The target is an ArsR family transcriptional regulator.

Target sequence: METFPTPTGDEVLQMLAALGNPHRMRIVAALSEGRNYVSRLAREIGMSRPLLHMHLQRLEAAGLVTGTLELSEGGKAMKYFEVTPFVLHLTPETVADAARTLTDQDESKNETASTTKGAK

Starting nanobody, numbered sequentially along the chain: QVQLQESGGGLVQTGGSLRLSCKASGRTSSILAMAWSRQAPGKQREFVASILAIDGSTYYSGSVKGRFTVSRDNAKETVYLQMNDLKPEDSAVYYCAAADRSRALIFFRNLDYWGRGTQVTVSS

Here is the predicted structure of the unmutated complex.
């Protein structure tokens, strides 16, 4: 009996934006093999801790990973991350259905971006 | 439009086994994925396992991987959860849930259809 508070279309866009980065795809792949804490994960994938924190924030905001505080044997809090199980099922029909729930905020961004040309 | 009915819960000793069933009825052809979740008193509902209708791919939470097996019998519209090596922390109400194929994105915490749940109690 649970419902999403966010429109499905906006969630799909957020998910696609979060996964549309090679670092974040590698982070998800590493976490799919088991939950891990930030410093060990950074070492295992060869990423600096600040960069990993930034990407984990993006993934967590999209619901792709979940952070949980746990006490270590020494009594210190450690933040573990694990993949939130998800499936993307993209067909013209599911995209069209999701699109019906989009808000206007993305249209404003798209219009601004499409009229802007970056300098070389 | 889809109804889900769990069965097979009960009392079992630590180290024991139990098999849960979830029978789907109604517009079952619209099901993209089915999942098991559980909720212990005072805790949030947590994902246990899932199975995709399209290719039978399975996914397990870390706490049950290697001990639990999800499977599907398409002819009976039924999904099973075989639970082996049960521990007291596995005690919970177990819910069957399903995602509709119209969904572009599925998070297994918030699925479209849910059963009423079946109690599993693991004694020491």
């Amino acid at each position: 009996m649970e419902t999403f508070p966010t429109p499905t279309g906006d969630e799909v866009l957020q998910m696609l934006a979060a996964l549309g980065n090679p670092h974040r795809m590698r982070i998800v792949a590493a976490l799919s093999e088991g939950r891990n804490y930030v410093s060990r994960l950074a070492r295992e994938i060869g990423m600096s801790r600040p960069l990993l924190h930034m990407h984990l924030q993006r993934l967590e905001a999209a619901g792709l990973v979940t952070g949980t505080l746990e006490l270590s044997e020494g009594g210190k809090a450690m933040k573990y991350f694990e993949v939130t199980p998800f499936v993307l099922h993209l067909t013209p029909e599911t995209v069209a259905d999701a699109a019906r729930t989009l808000t206007d905020q993305d249209e404003s961004k798209n219009e601004t971006a499409s009229t802007t040309k970056g300098a070389k | 439009q889809v109804q889900l009915q769990e069965s097979g819960g009960g009392l079992v000793q630590t180290g024991g086994s139990l098999r849960l069933s979830c029978k789907a009825s109604g517009r079952t052809s619209s099901i993209l994925a089915m999942a098991w979740s559980r909720q212990a008193p005072g805790k949030q509902r947590e994902f246990v396992a899932s199975i995709l209708a399209i290719d039978g791919s399975t996914y397990y939470s870390g706490s049950v991987k290697g001990r639990f097996t999800v499977s599907r019998d398409n002819a009976k519209e039924t999904v099973y959860l075989q639970m082996n090596d049960l521990k007291p922390e596995d005690s919970a109400v177990y819910y069957c849930a399903a995602a509709d194929r119209s969904r572009a994105l599925i998070f297994f915490r918030n699925l479209d259809y849910w059963g009423r749940g079946t109690q599993v109690t693991v004694s020491s």

All structures and binding outcomes described here come from computation rather than measurement.

## Mutant 1: Leu52

The first mutation changes the nanobody's leucine 52 to phenylalanine. Leu52, in CDR2, rests against Val87 in a target strand. The mutant is predicted to associate less readily than the starting design, which remains the template, the best design so far. No reliable pose emerges, perhaps because the rigid ring fits poorly beside the valine.

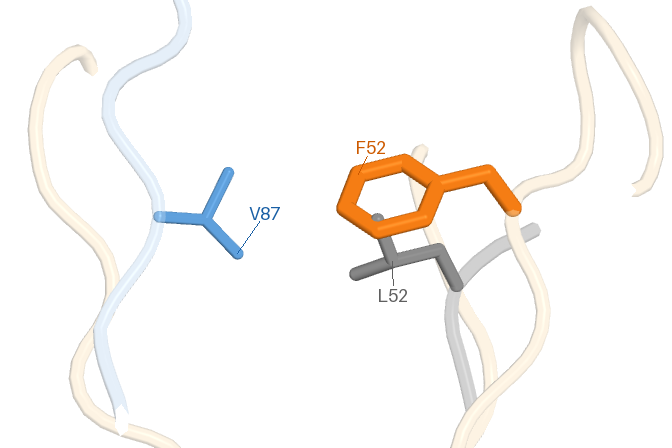
Leucine 52 to phenylalanine near target Val87, with the old side chain gray, the new one orange and the target blue. These views use one predicted model apiece and draw its polar contacts as dashes; the discussion ignores those that don't recur across predictions.

## Mutant 2: Arg103 and Asn110

Two CDR3 residues change, arginine 103 to glutamine and asparagine 110 to phenylalanine. Arg103 only grazes target His89 and Thr94, while Asn110 lies against target Phe4. As a result of the pair, predicted affinity decreases, and the template stands. The binder's placement becomes uncertain, and neither mutation can be singled out.

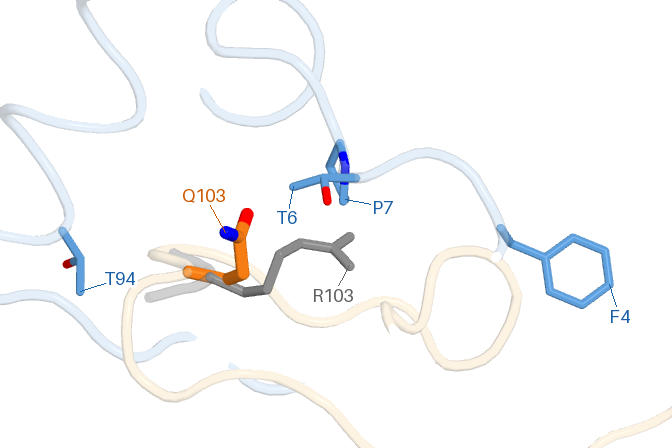
Arginine 103 to glutamine, with target Phe4, Thr6, Pro7 and Thr94.

## Mutant 3: Phe107

This mutant changes phenylalanine 107 to glutamate, replacing a CDR3 ring that contacts target Met15, Gly63 and Phe86. Relative to the template, the mutation weakens the modelled association and is discarded. The complex has no dependable pose. A carboxylate probably loses hydration in this nonpolar patch without finding a compensating partner.

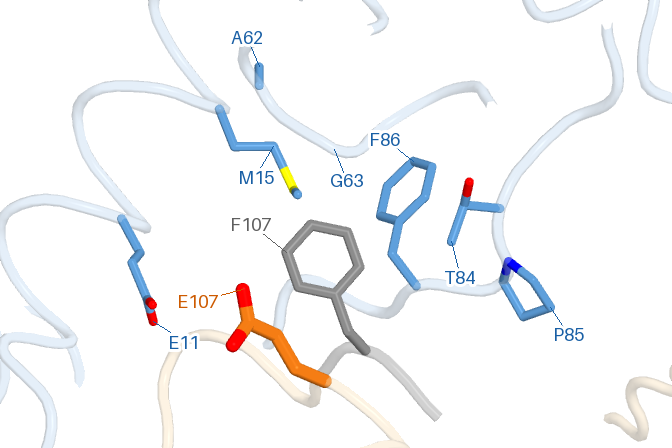
Phenylalanine 107 to glutamate, with target Met15, Gly63, Phe86 and neighbours.

## Mutant 4: Phe107 and Phe108

The mutations are phenylalanine 107 to tryptophan and phenylalanine 108 to leucine. Phe107 meets target Met15, Gly63 and Phe86, and its CDR3 neighbour covers target Pro85, Phe86 and Val87. The mutant is predicted to associate far more readily and becomes the template.

Trp107 keeps the old contacts and reaches target Thr84. Leu108 also keeps its partners and adds a backbone hydrogen bond to Pro85. Binder Arg109 now meets that proline, although binder Ile106 loses its packing on Val87. The larger ring may fill its patch better while leucine lets the backbones approach, but the contributions cannot be separated.

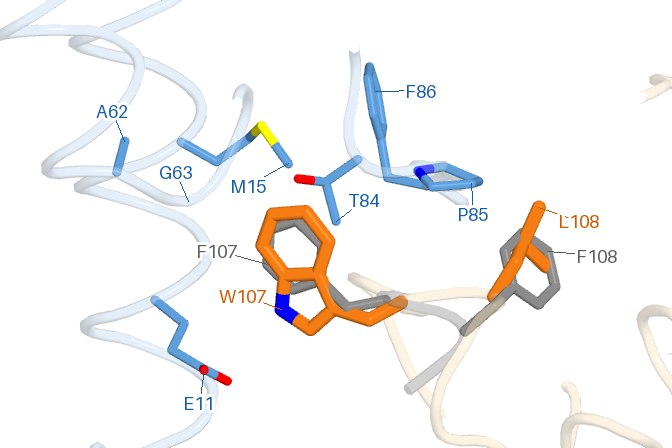
Phenylalanine 107 to tryptophan and phenylalanine 108 to leucine, with target Met15, Gly63, Thr84, Pro85 and Phe86.

## Mutant 5: Ala104 and Ile106

Within CDR3, the mutations are alanine 104 to glutamate and isoleucine 106 to tryptophan. These residues form backbone hydrogen bonds with target His89 and Val87 respectively, and Ala104 also touches target Thr94. Predicted affinity falls sharply, so both mutations are dropped. No trustworthy pose is found. Either the charge or the bulk could disturb the backbone pairing.

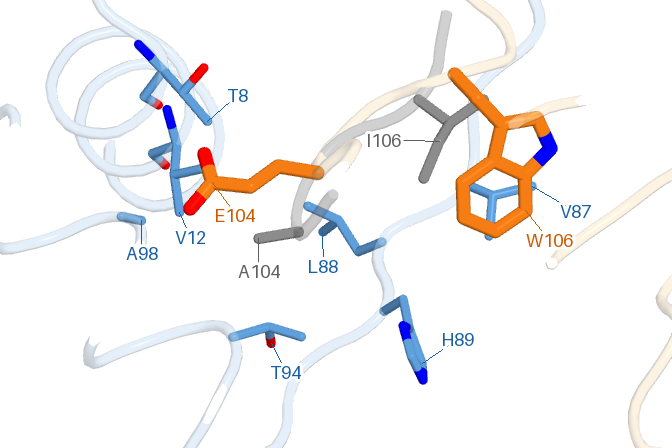
Alanine 104 to glutamate and isoleucine 106 to tryptophan, overlaid on the template's pose near target Val12, Val87, His89 and Thr94.

## Mutant 6: Leu32

In CDR1, the change is leucine 32 to serine, at a residue that leans on target His89. The modelled association weakens relative to the template, which is retained. Ser32 makes no lasting contact, and binder Arg101 loses its backbone hydrogen bond to His89. Leucine probably helps hold the histidine in place, a role for which serine is too small and polar.

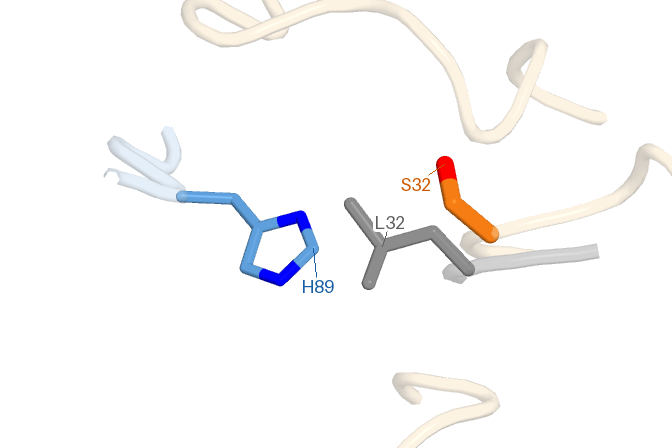
Leucine 32 to serine beside target His89.

## Mutant 7: Arg101 and Ile106

This CDR3 mutant combines arginine 101 to proline with isoleucine 106 to valine. Arg101 hydrogen-bonds through its backbone to target His89, and Ile106 pairs with the backbone of target Val87. The mutant is expected to associate less readily and is set aside.

Val106 preserves the pairing, but Pro101 only brushes His89, and framework Phe47 of the binder leaves target Pro85. Proline may restrict the loop's shape, though the valine could also contribute.

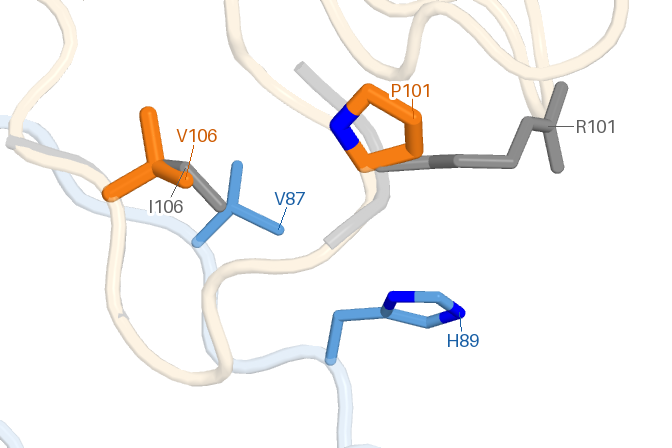
Arginine 101 to proline and isoleucine 106 to valine, with target Val87 and His89.

## Mutant 8: Leu32 and Arg101

Two partners of target His89 change, leucine 32 to proline and arginine 101 to histidine. The first supplies packing and the second a backbone hydrogen bond. Computed affinity decreases, leaving the template unchanged.

Pro32 still contacts His89, whereas His101 merely skims it and target Thr94. Binder Arg103 now bonds to His89 through its backbone, and binder Ile106 regains packing on target Val87. These offsetting contacts do not clearly explain the decline.

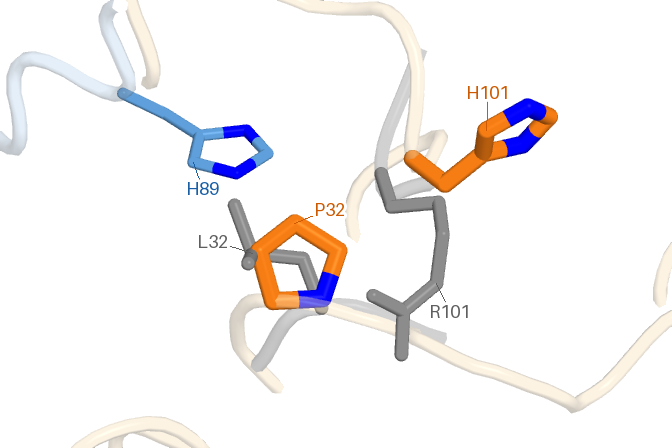
Leucine 32 to proline and arginine 101 to histidine around target His89.

## Mutant 9: Arg103

The single mutation is arginine 103 to serine, at a CDR3 residue in marginal contact with target His89. Relative to the template, it strengthens the predicted association and is carried forward.

Ser103 only grazes target Thr6, His89 and Thr94. Elsewhere, binder Leu105 gains contact with target Pro7, and binder Lys65 forms a salt bridge with target Glu33. The benefit is probably indirect, with a small side chain letting the loop settle closer.

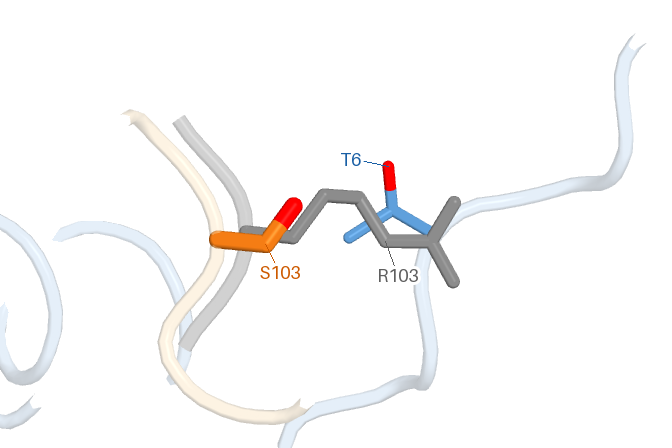
Arginine 103 to serine near target Thr6.

## Mutant 10: Ser102 and Leu108

The next CDR3 mutations are serine 102 to aspartate and leucine 108 to isoleucine. Ser102 lightly touches target Thr94 and Asp97, while Leu108 covers target Pro85 to Val87 and bonds to the Pro85 backbone. The mutant is predicted to associate far less readily and is not kept. Its pose is unresolved. Aspartate may repel Asp97, or isoleucine's branch near the backbone may hinder pairing.

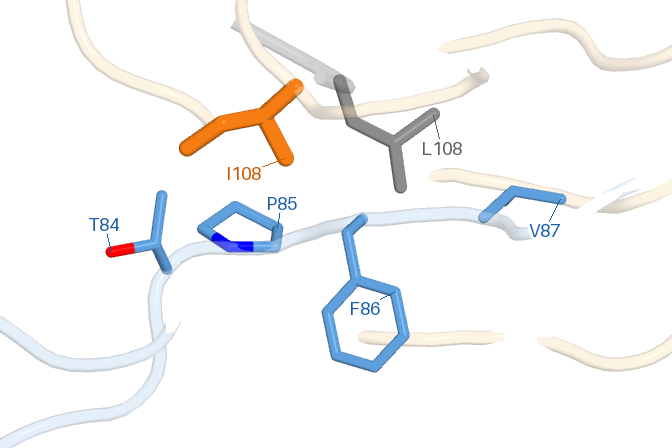
Leucine 108 to isoleucine, overlaid on the template's pose with target Thr84, Pro85, Phe86 and Val87.

## Mutant 11: Ser102 and Ala104

Here the changes are serine 102 to lysine and alanine 104 to methionine. Ser102 skirts target Thr94 and Asp97; Ala104 contacts target Val12 and Thr94 and pairs with the His89 backbone. Predicted affinity roughly holds, and the template stays.

Lys102 remains peripheral. Met104 keeps alanine's contacts and extends to target Leu90 and Val95. There appears to be room for a flexible nonpolar chain, although the extra contact brings this pair no clear gain.

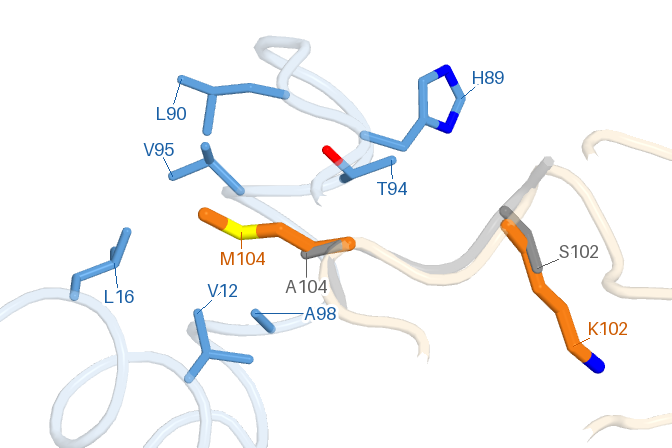
Serine 102 to lysine and alanine 104 to methionine, with target Val12, His89, Leu90, Thr94 and Val95.

## Mutant 12: Leu108 and Asp112

This mutant pairs leucine 108 to tyrosine with aspartate 112 to asparagine. Leu108 lies along target Pro85 to Val87, whereas Asp112, late in CDR3, scarcely reaches target Thr3 and Phe4. The pair greatly weakens the modelled association and is rejected. No convincing pose results. Tyrosine may crowd the backbone bond to Pro85, which phenylalanine also lacked, but its effect is not isolated.

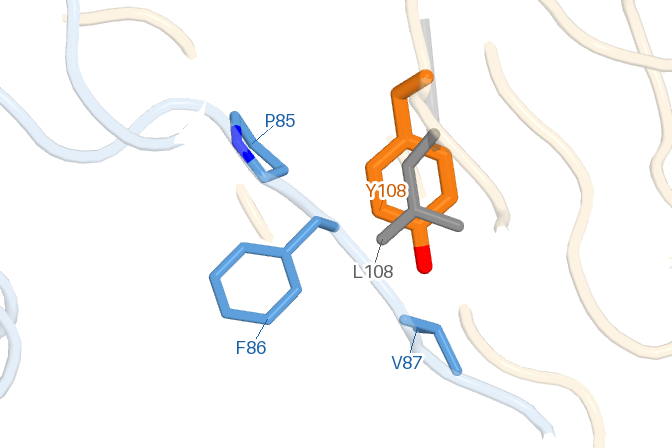
Leucine 108 to tyrosine beside target Pro85, Phe86 and Val87.

## Mutant 13: Arg101

The mutation is arginine 101 to tyrosine, at the CDR3 residue whose backbone bonds to target His89. The mutant is expected to associate much less readily than the template, which is kept. Tyr101 rests on His89 without the hydrogen bond, and the salt bridge from binder Lys65 to target Glu33 disappears. The side chain probably influences how the loop presents its backbone.

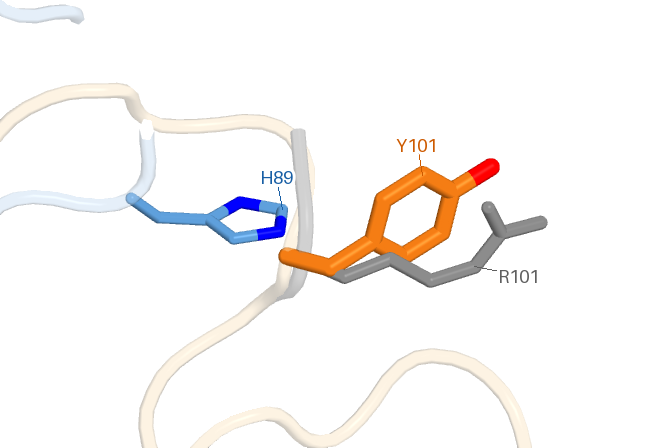
Arginine 101 to tyrosine beside target His89.

## Mutant 14: Ser102 and Ala104

These mutations are serine 102 to phenylalanine and alanine 104 to leucine. Ser102 sits loosely by target Thr94 and Asp97, and Ala104 meets target Val12, Thr94 and the His89 backbone. Computed affinity drops steeply, and neither is adopted. The binder cannot be placed reliably. Since lysine and methionine fit together here, the difficulty may be a rigid ring or branched shape rather than size alone.

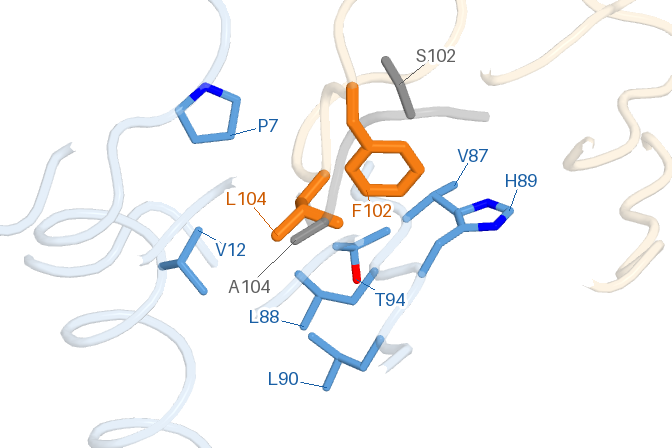
Serine 102 to phenylalanine and alanine 104 to leucine, with target Val12, His89, Leu90, Thr94 and neighbours.

## Mutant 15: Leu105

This mutant changes leucine 105 to aspartate. The CDR3 leucine nestles among target Pro7, Glu11, Val12, Met15 and Leu88. Relative to the template, the predicted association is far weaker, and leucine stays. No credible pose remains. Aspartate would place a charge in a largely hydrophobic pocket, close to the like-charged Glu11.

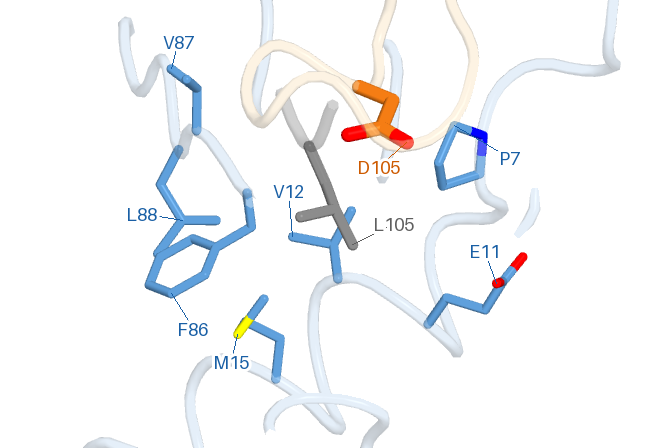
Leucine 105 to aspartate, overlaid on the template's pose among target Pro7, Glu11, Val12, Met15 and Leu88.

## Mutant 16: Arg101 and Ile106

Arginine 101 to proline and isoleucine 106 to valine recur, now alongside Ser103. Arg101 bonds to target His89, and Ile106 both pairs with and presses against target Val87. The mutant is predicted to associate far less readily, so the template is unchanged.

Both backbone bonds survive, but the shorter Val106 loses its packing. Binder Lys65 parts from target Glu33, and binder Trp114 from target Met1. Keeping these hydrogen bonds therefore seems insufficient.

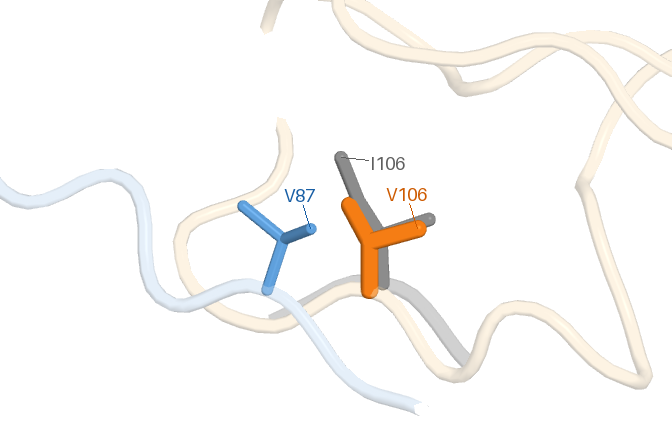
Isoleucine 106 to valine beside target Val87.

## Mutant 17: Ala33 and Asp112

The mutations are alanine 33 to leucine in CDR1 and aspartate 112 to serine in CDR3. Ala33 has no consistent target contact, and Asp112 grazes target Thr3 and Phe4. As a result of the pair, predicted affinity increases, and this mutant becomes the template.

Leu33 reaches target Val87, while binder Leu52 loses that contact. Ser112 lightly touches target Thr3, Phe4 and Thr6, and binder Trp114 gains contact with Thr3. The salt bridge from binder Lys65 is lost, suggesting it is dispensable. Better coverage of Val87, removal of a charge near the target's N-terminus, or both may account for the gain.

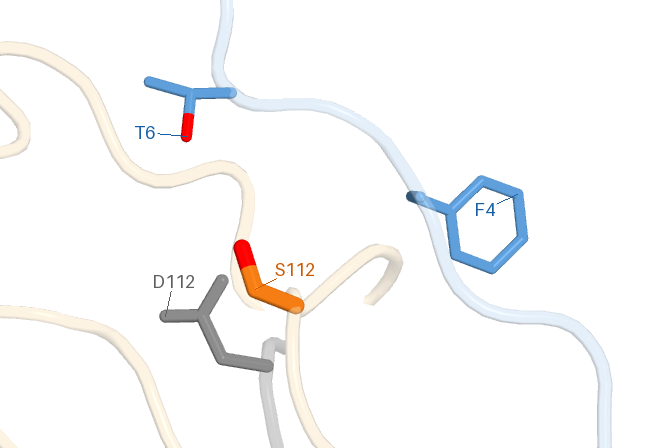
Aspartate 112 to serine near target Phe4 and Thr6.

## Mutant 18: Leu105 and Leu111

Two CDR3 leucines change, leucine 105 to isoleucine and leucine 111 to valine. Leu105 contacts target Pro7, Val12, Met15 and Leu88, and Leu111 pairs with the backbone of target Phe4. Together the mutations greatly weaken the modelled association and are discarded.

Ile105 no longer reaches Leu88, and Val111 loses the hydrogen bond, hardly touching Phe4. Both replacements branch close to the backbone, so shape probably matters as well as hydrophobicity.

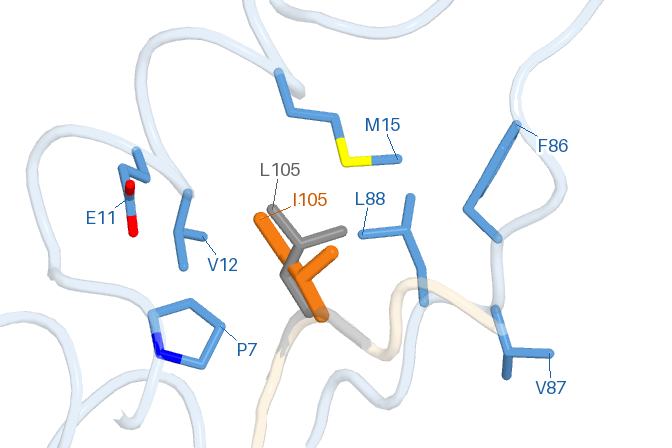
Leucine 105 to isoleucine among target Pro7, Val12, Met15, Leu88 and neighbours.

## What the predictions favor

The best design is mutant 17, predicted to bind far better than the start. It carries Leu33, Ser103, Trp107, Leu108 and Ser112.

Final sequence: QVQLQESGGGLVQTGGSLRLSCKASGRTSSILLMAWSRQAPGKQREFVASILAIDGSTYYSGSVKGRFTVSRDNAKETVYLQMNDLKPEDSAVYYCAAADRSSALIWLRNLSYWGRGTQVTVSS

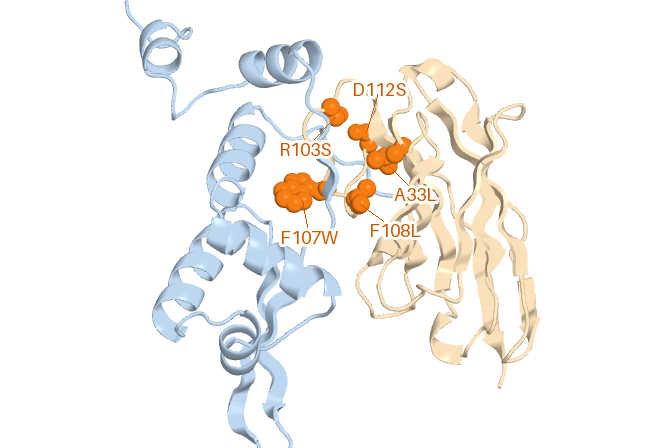
The final complex, with the target pale blue, the binder pale orange and side chains that differ from the start as orange spheres.

The predictions favor a CDR3 that runs along the target's Pro85 to His89 segment. Binder residues 104, 106 and 108 pair with the backbones of His89, Val87 and Pro85, while binder Leu111 pairs with target Phe4. Two hydrophobic side chains anchor this arrangement: leucine at 105, in the pocket of target Val12, Met15 and Leu88, and a large aromatic at 107, against target Met15, Gly63 and Phe86. Tryptophan at 107 with leucine at 108 is the best combination tried.

Around this core, the favored binder keeps Leu32 and Arg101 at target His89, and Leu33 and Ile106 at target Val87. Small serines suit the peripheral positions 103 and 112, and alanine suffices at 104.

The clearest changes to avoid are acidic residues at 105 or 107, serine at 32, and aromatic rings at 52 or 101. Paired mutations also caution, less directly, against proline at 101, against acidic or bulky, inflexible residues at 102 and 104, and against replacing Ile106 or the leucines at 105, 108 and 111, even with close chemical relatives.